Interviewer: One methionine lies in a strand of the target, with four binder side chains gathered against it. The target is an EF-hand domain-containing protein from Macrostomum lignano, possibly a single domain of it.

Target sequence: MPRALPKKTPHRSCTTRFCHFALELKMEAFKEAWVDIDSEQRGKIETSEFVRYLQTKGHDDVFIDKWRQVFDADDAGEITLETYCDVLDIRPEELQSAKSLLNDVKYVSGDMPMDWQEKVVKVTKDVLAMPNLKLSDLSKQIKIALDRAYGNLWHVMVAYGQFSCYFGFQPGFSYIFKIGKQVFIVFKTPQT

Starting binder, a 64-residue minibinder: QLADAQIRLIQDERGNITRIIVTVGDKREVHDVPDSDDDVTVTITMRDDDGNVVLLLHAVFRRR

Predicted starting complex, target first:
């Protein structure tokens, strides 16, 4: 007979319902947090690391204390990957996918937040994977894909070499990164 | 020295890219970005005195 689910939920259904609802609204932020903190993929993080991470992201103490108690209910001082995924109601593969996406991407410069960096890299890698893509069209295909997915006005440069670069951009929408020897300069300007 | 390239975007007061300037040592290329409703693709190859490529740039911009 297959094992029954763990019996940790019946008397906490009201708390569980609230936690799941609130977690759905914060899902992407919590995925990002785990990937950033457990960068060595040890499968666990210290609760103090989680608290410090949320503090650096600008969350207030009420938010931080609530989620610390949710993720470390036993006050063990650590949060395992299993517990984190249970609370979020996700599979561990969803966290590993995000880690794999950026593992060969080197940050160079920019003010783009992590969730947008992931969006841009996803698009970039999808374009790089296209069959029969001409390298001279690479910047154009990335720009077209970004405009289609996220609206205008994206600008894309792909460069090879050692250089500095000076340009103006919409705050929060500048990202320079490397994949191999290719440098990608991706930014937005305000649409008029 | 000659390995250091500089890419500079010239932008109007609204941020529209009007020109791209690329320098490597004493070599300079200037490419105007025309006032157009369409995307503008720019390809720049900068070479040293021996003919070796030291910067290859593929860029796309739109003015509006």
């Amino acid at each position: 007979m297959p094992r029954a689910l763990p019996k940790k939920t019946p008397h906490r259904s009201c708390t569980t319902r609230f936690c799941h609802f609130a977690l759905e609204l914060k899902m992407e932020a919590f995925k990002e947090a785990w990937v950033d903190i457990d960068s060595e993929q040890r499968g666990k993080i210290e609760t103090s690391e989680f608290v410090r991470y949320l503090q650096t992201k600008g969350h207030d103490d009420v938010f931080i204390d609530k989620w610390r108690q949710v993720f470390d209910a036993d006050d063990a001082g650590e949060i395992t990957l299993e517990t984190y995924c249970d609370v979020l109601d996700i599979r561990p593969e969803e966290l590993q996918s995000a880690k794999s996406l950026l593992n060969d991407v080197k940050y160079v410069s920019g003010d783009m937040p992590m969730d947008w960096q992931e969006k841009v890299v996803k698009v970039t890698k999808d374009v790089l994977a296209m069959p029969n893509l001409k390298l001279s069209d690479l910047s154009k295909q990335i720009k077209i894909a970004l405009d289609r997915a996220y609206g205008n006005l994206w600008h894309v440069m792909v460069a090879y070499g050692q250089f500095s670069c000076y340009f103006g951009f919409q705050p929060g929408f500048s990202y320079i990164f490397k994949i191999g020897k290719q440098v990608f300069i991706v930014f937005k300007t305000p649409q008029t | 020295q000659l390995a250091d390239a500089q890419i500079r975007l010239i932008q109007d007061e609204r941020g529209n890219i009007t020109r791209i300037i690329v320098t490597v040592g004493d070599k300079r290329e200037v490419h105007d970005v025309p006032d157009s409703d369409d995307d503008v693709t720019v390809t720049i190859t900068m070479r040293d005195d021996d003919g070796n490529v030291v910067l290859l740039l593929h860029a796309v911009f739109r003015r509006r």

How do they meet?

Designer: The binder's first and fifth strands form backbone hydrogen bonds with target strands on either side of that methionine, Met157. Every structure and outcome here is a computer prediction, and none is a laboratory measurement.

Interviewer: What does the binder substitution p.Ala5Val do?

Designer: The modelled interaction gets much weaker, with no reliable pose. Ala5, in the first strand, rests against target Phe163 and forms backbone hydrogen bonds with Gln162 and Ser164. Branched valine may crowd that pairing.

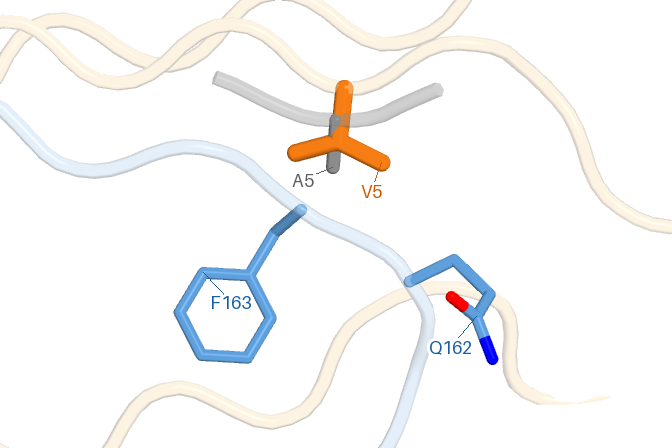
p.Ala5Val overlaid on the earlier pose near target Gln162 and Phe163, with the old side chain gray, the new one orange and target residues blue. Here and below, any dashes link polar atoms that lie close in one sampled model; the text counts only contacts that most of the models share.

Interviewer: And p.Leu9Trp + p.Phe61Trp?

Designer: The modelled interface deteriorates sharply, leaving the binding mode uncertain. Leu9 fits against target Met157, Phe167 and Phe187, and Phe61 against His155 and Met157. Two tryptophans could overfill this shared surface, though either might be responsible.

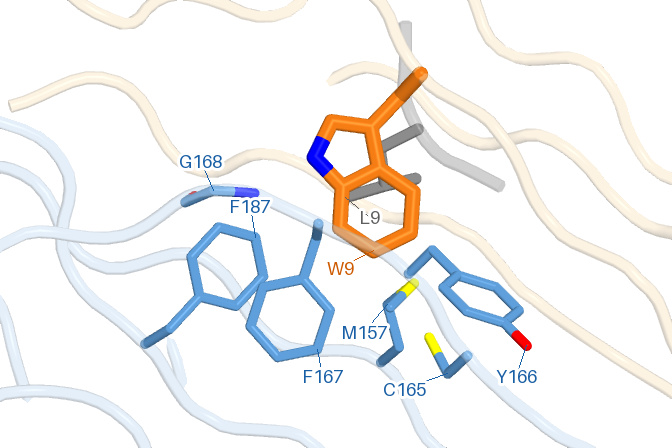
p.Leu9Trp overlaid on the earlier pose beside target Met157, Phe167 and Phe187.

Interviewer: What about p.Ala5Gly?

Designer: The modelled interaction gets stronger, making this candidate the current lead. Glycine keeps both backbone bonds but gives up target Phe163, while binder Leu56 and Leu57 lose their packing against Tyr160 and Ala159. Those losses don't explain the gain.

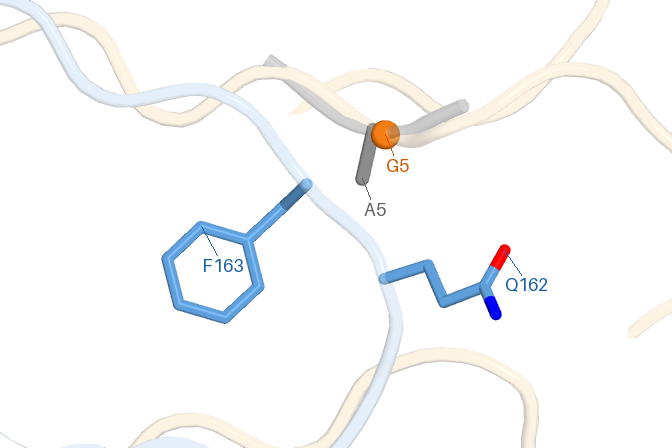
p.Ala5Gly next to target Gln162 and Phe163.

Interviewer: How does p.His58Phe fare on that lead?

Designer: It makes the modelled interaction far weaker, and no dependable pose emerges. His58, in the fifth strand, touches target Ser136 and bonds through backbone to Ser139 and Val158. Phenylalanine is larger and less polar, but the contacts offer no clear cause.

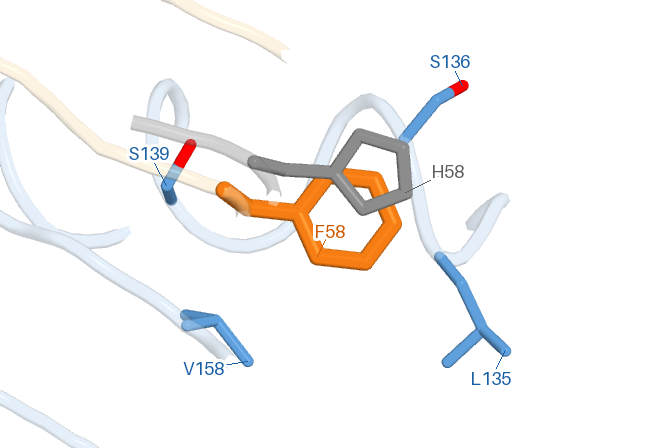
p.His58Phe overlaid on the earlier pose near target Leu135, Ser136, Ser139 and Val158.

Interviewer: What of p.Gly5Ala + p.Gln6Lys + p.Leu55Phe + p.His58Phe?

Designer: The modelled interface improves, and all four carry forward in the current lead. Ala5 regains target Phe163. Lys6 gives up glutamine's contact with Tyr166 and only grazes Ser164. Phe55 reaches Ala159 and Gly161 as well as Phe163, while Phe58 adds Leu135 and Tyr160 to histidine's contacts. Broader nonpolar packing may help, but no single substitution earns the credit. Since Phe58 alone sets back the previous lead, its effect evidently depends on context.

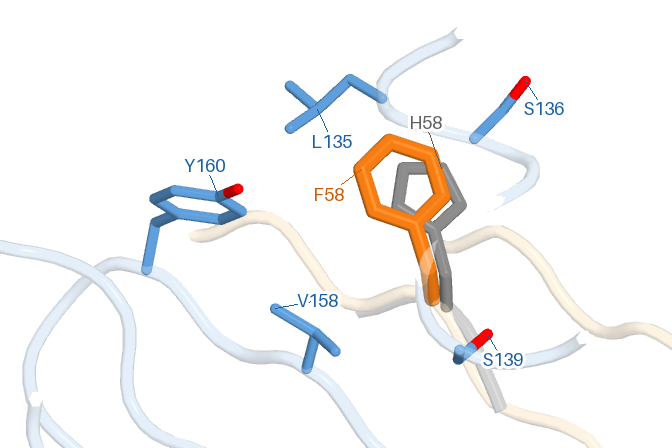
p.His58Phe among target Leu135, Ser136, Ser139, Val158 and Tyr160.

Interviewer: And p.Gly15Asn + p.Phe61Asn?

Designer: A large deterioration of the modelled interface follows. Asn15, in a loop, settles against target Thr189, which glycine only brushes. Asn61 hydrogen-bonds to His155 but loses the ring's packing there and on Met157. That lost cover is a plausible cost, although replacing a flexible glycine could also matter.

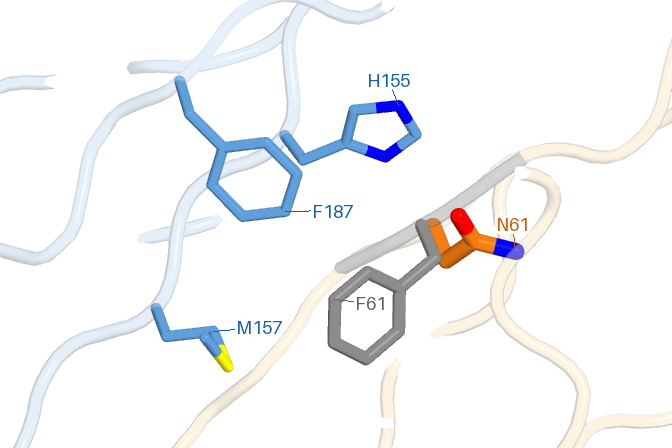
p.Phe61Asn near target His155, Met157 and Phe187.

Interviewer: What happens with p.Leu56Glu?

Designer: The modelled interaction becomes much weaker, without a trustworthy pose. Leu56 pairs its backbone with target Tyr160 and also lies against that residue. A charged carboxylate probably suits the aromatic neighbour less well than leucine does.

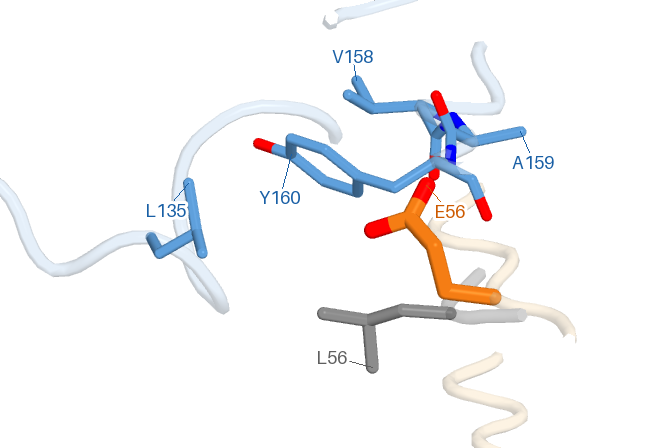
p.Leu56Glu overlaid on the earlier pose near target Leu135, Val158 and Tyr160.

Interviewer: How about p.Ile7Leu?

Designer: The modelled interaction gets weaker, so isoleucine stays. Leucine retains target Met157 and Cys165, plus the backbone bonds to Ser164 and Tyr166, but loses Phe163. Binder Asp4 and Phe55 also slip off Gln162 and Gly161, though Leu9 regains Met157. The two side chains are isomers, so shape seems to matter, and isoleucine's branching also favors strands.

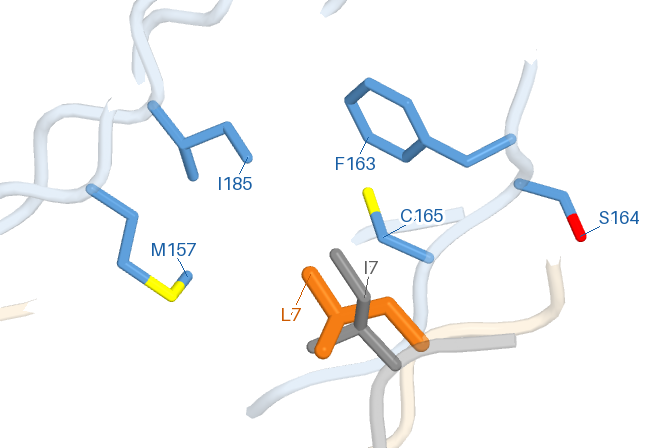
p.Ile7Leu beside target Met157, Phe163 and Cys165.

Interviewer: And p.Asp4Glu + p.Ala5Gln + p.Lys6Arg + p.Val60Ile?

Designer: Here the modelled interface deteriorates severely, and the placement is unreliable. In the current lead, Asp4, Ala5 and Lys6 adjoin target Gln162 through Ser164, while Val60 nestles among Ser139, Lys140, Lys143 and Val156. Every replacement is larger. Crowding at position 5 would fit the valine result, but it isn't isolated here.

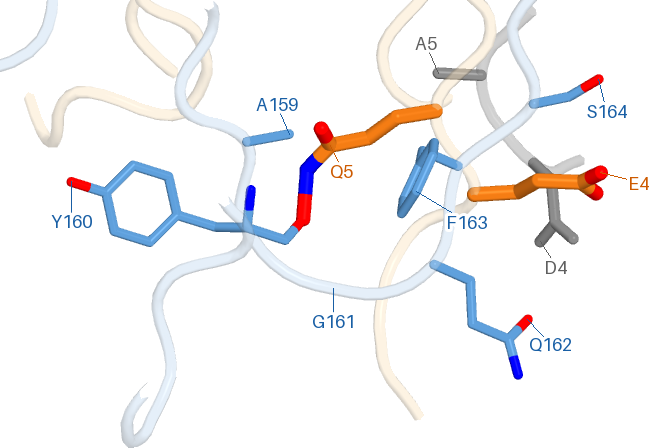
p.Ala5Gln and p.Asp4Glu near target Gln162, Phe163 and Ser164.

Interviewer: What comes of p.Ile7Glu + p.Val54Ala + p.Val60Met + p.Arg62Asn?

Designer: A far weaker modelled interaction, with no convincing pose. Glutamate puts charge into Ile7's nonpolar seat, and methionine may be too long for Val60's place against the target helix. Val54 only skims target Tyr160 and Gly161. Arg62 sits near the like charge of target Lys143, but any benefit from neutralizing it is hidden.

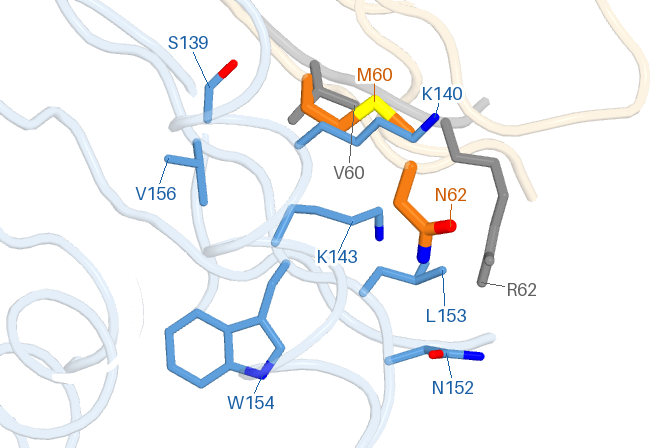
p.Val60Met and p.Arg62Asn near target Ser139, Lys143, Leu153 and Val156.

Interviewer: And p.Val54Thr + p.Phe55Tyr + p.Phe58Tyr + p.Arg64Met?

Designer: The modelled interface deteriorates greatly and has no settled arrangement. Val54 and Arg64, the latter by target Leu153, make only glancing contacts in the current lead, whereas both phenylalanines are well packed. Their added hydroxyls might lack room or hydrogen-bond partners, though blame can't be assigned.

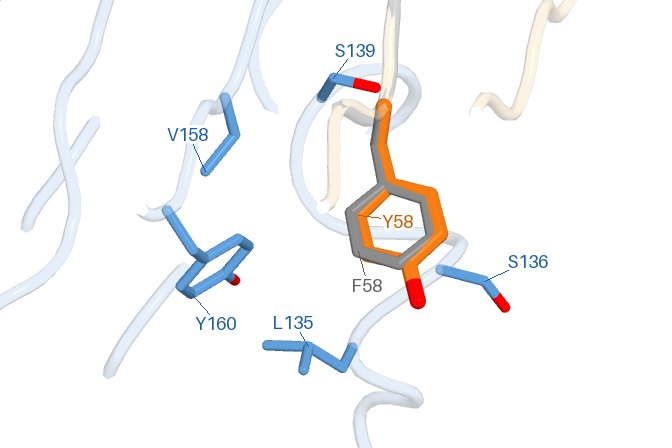
p.Phe58Tyr near target Leu135, Ser136 and Tyr160.

Interviewer: What about p.Asp4Leu + p.Gln11Tyr + p.Thr45Val + p.Leu57Val?

Designer: This candidate's modelled interaction is much weaker, its pose undetermined. Asp4 touches target Gln162, Gln11 hydrogen-bonds to the Gly168 backbone, and Leu57 covers Met157 and Ala159. Thr45 has no lasting target contact. Tyrosine may forfeit that hydrogen bond, and valine at 57 may fall short of its partners.

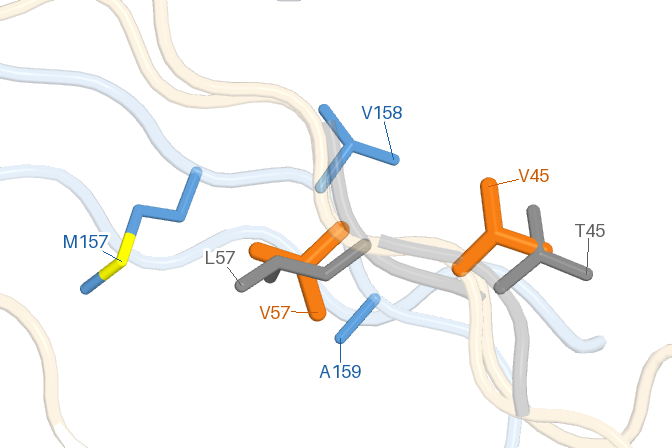
p.Leu57Val and p.Thr45Val overlaid on the earlier pose, with target Met157, Val158 and Ala159.

Interviewer: And p.Ala5Gln + p.Ile7Tyr?

Designer: The modelled interface deteriorates markedly, with no credible pose. Both original residues lean on target Phe163 and pair with the target's backbone. Enlarging them together could push the strands apart.

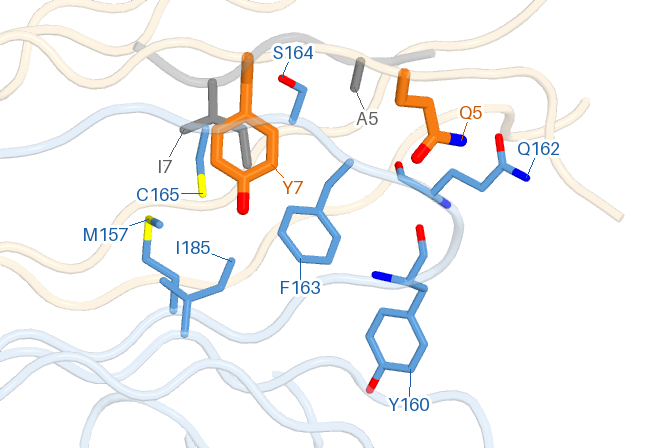
p.Ile7Tyr and p.Ala5Gln near target Met157, Phe163 and Cys165.

Interviewer: How does p.Val42Arg + p.Arg62Glu turn out?

Designer: The modelled interaction gets much stronger, and this becomes the current lead. Position 42, in the fourth strand, makes no steady target contact before or after. At loop position 62, glutamate replaces arginine's unfavorable approach to target Lys143 with a salt bridge. It still packs against Leu153 and adds hydrogen bonds to that residue's backbone and to His155, despite the nearby negative charge of Asp147. Charge reversal is the likeliest explanation, although Arg42 could contribute indirectly.

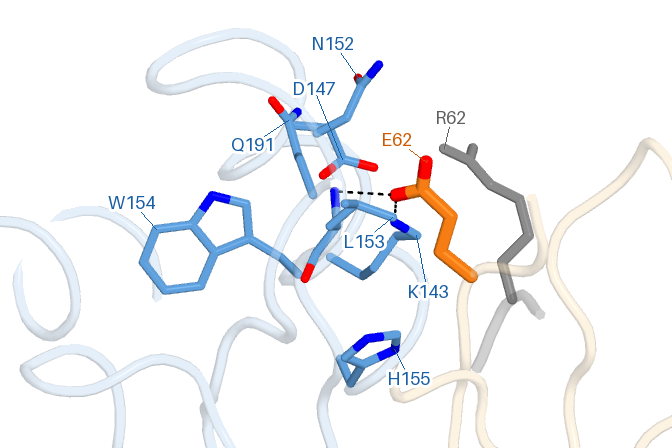
p.Arg62Glu with target Lys143, Asp147, Leu153 and His155.

Interviewer: And p.Arg14Gly + p.Leu56Phe + p.Val60His + p.Phe61Val?

Designer: The modelled interaction turns far weaker, and the pose is doubtful. Glycine removes the side chain of Arg14, which hydrogen-bonds to target Thr192. Rings replace Leu56 beside Tyr160 and Val60 beside the helix, while valine offers His155 and Met157 less surface than Phe61. Any of these could hurt.

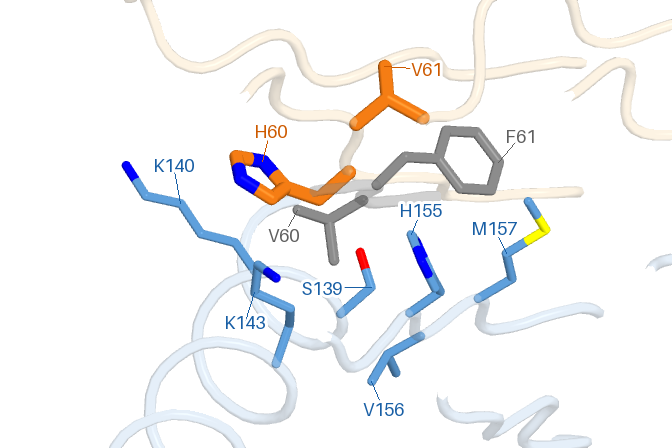
p.Val60His and p.Phe61Val near target Lys143, His155 and Met157.

Interviewer: What about p.Ile7Glu + p.Leu9Ala + p.Leu57Asp + p.Arg64Met?

Designer: The modelled interface deteriorates steeply, yielding no reliable complex. Ile7, Leu9 and Leu57 all pack against target Met157, so two acids and a small alanine probably dismantle that nonpolar cluster. Methionine also lacks the polar group of Arg64, which in the current lead hydrogen-bonds to target Thr192 and the Pro190 backbone.

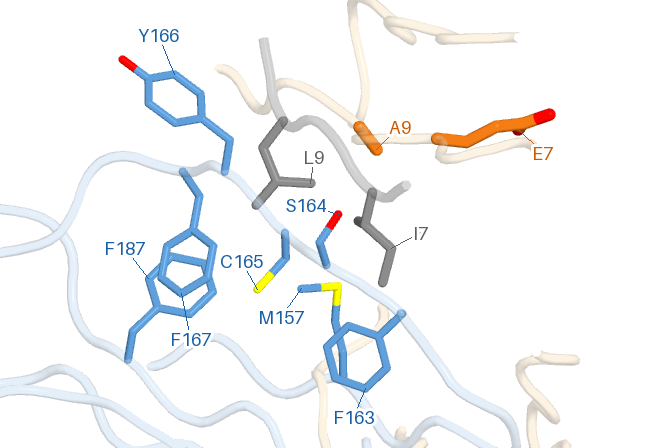
p.Ile7Glu and p.Leu9Ala overlaid on the earlier pose near target Met157, Phe163 and Phe187.

Interviewer: Which design comes out best overall?

Designer: The one carrying p.Gln6Lys + p.Val42Arg + p.Leu55Phe + p.His58Phe + p.Arg62Glu. Its modelled interaction is far stronger than the starting binder's, and its interface is confidently predicted.

Final sequence: QLADAKIRLIQDERGNITRIIVTVGDKREVHDVPDSDDDVTRTITMRDDDGNVVFLLFAVFERR

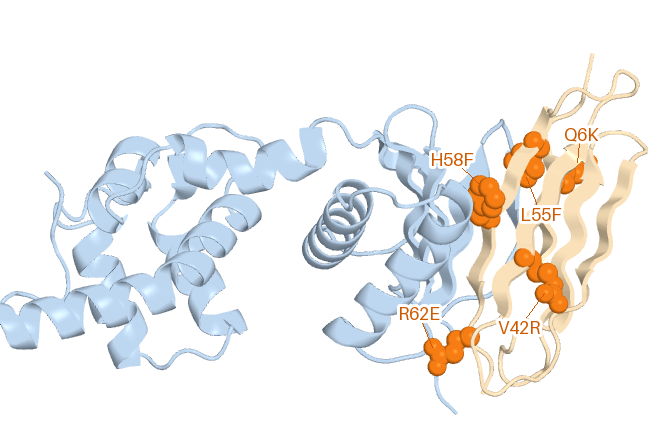
The whole final complex, with the target pale blue, the binder pale orange and side chains that differ from the start as orange spheres.

Interviewer: What does this target want from a binder?

Designer: The predictions favor two backbone-paired strands, with binder Ile7, Leu9, Leu57 and Phe61 forming a nonpolar cluster around target Met157. They prefer alanine or glycine at position 5, isoleucine over leucine at 7, and leucine over glutamate at 56. Phenylalanines at 55 and 58 are favored in combination with Ala5 and Lys6. Compact Val60 fits against the target helix, and an acid at 62 appears to complement target Lys143.

They argue against bulk at position 5 and, less certainly because those substitutions come in groups, against enlarging 7, 9 or 60, shrinking or charging the nonpolar cluster, and placing a positive charge beside target Lys143.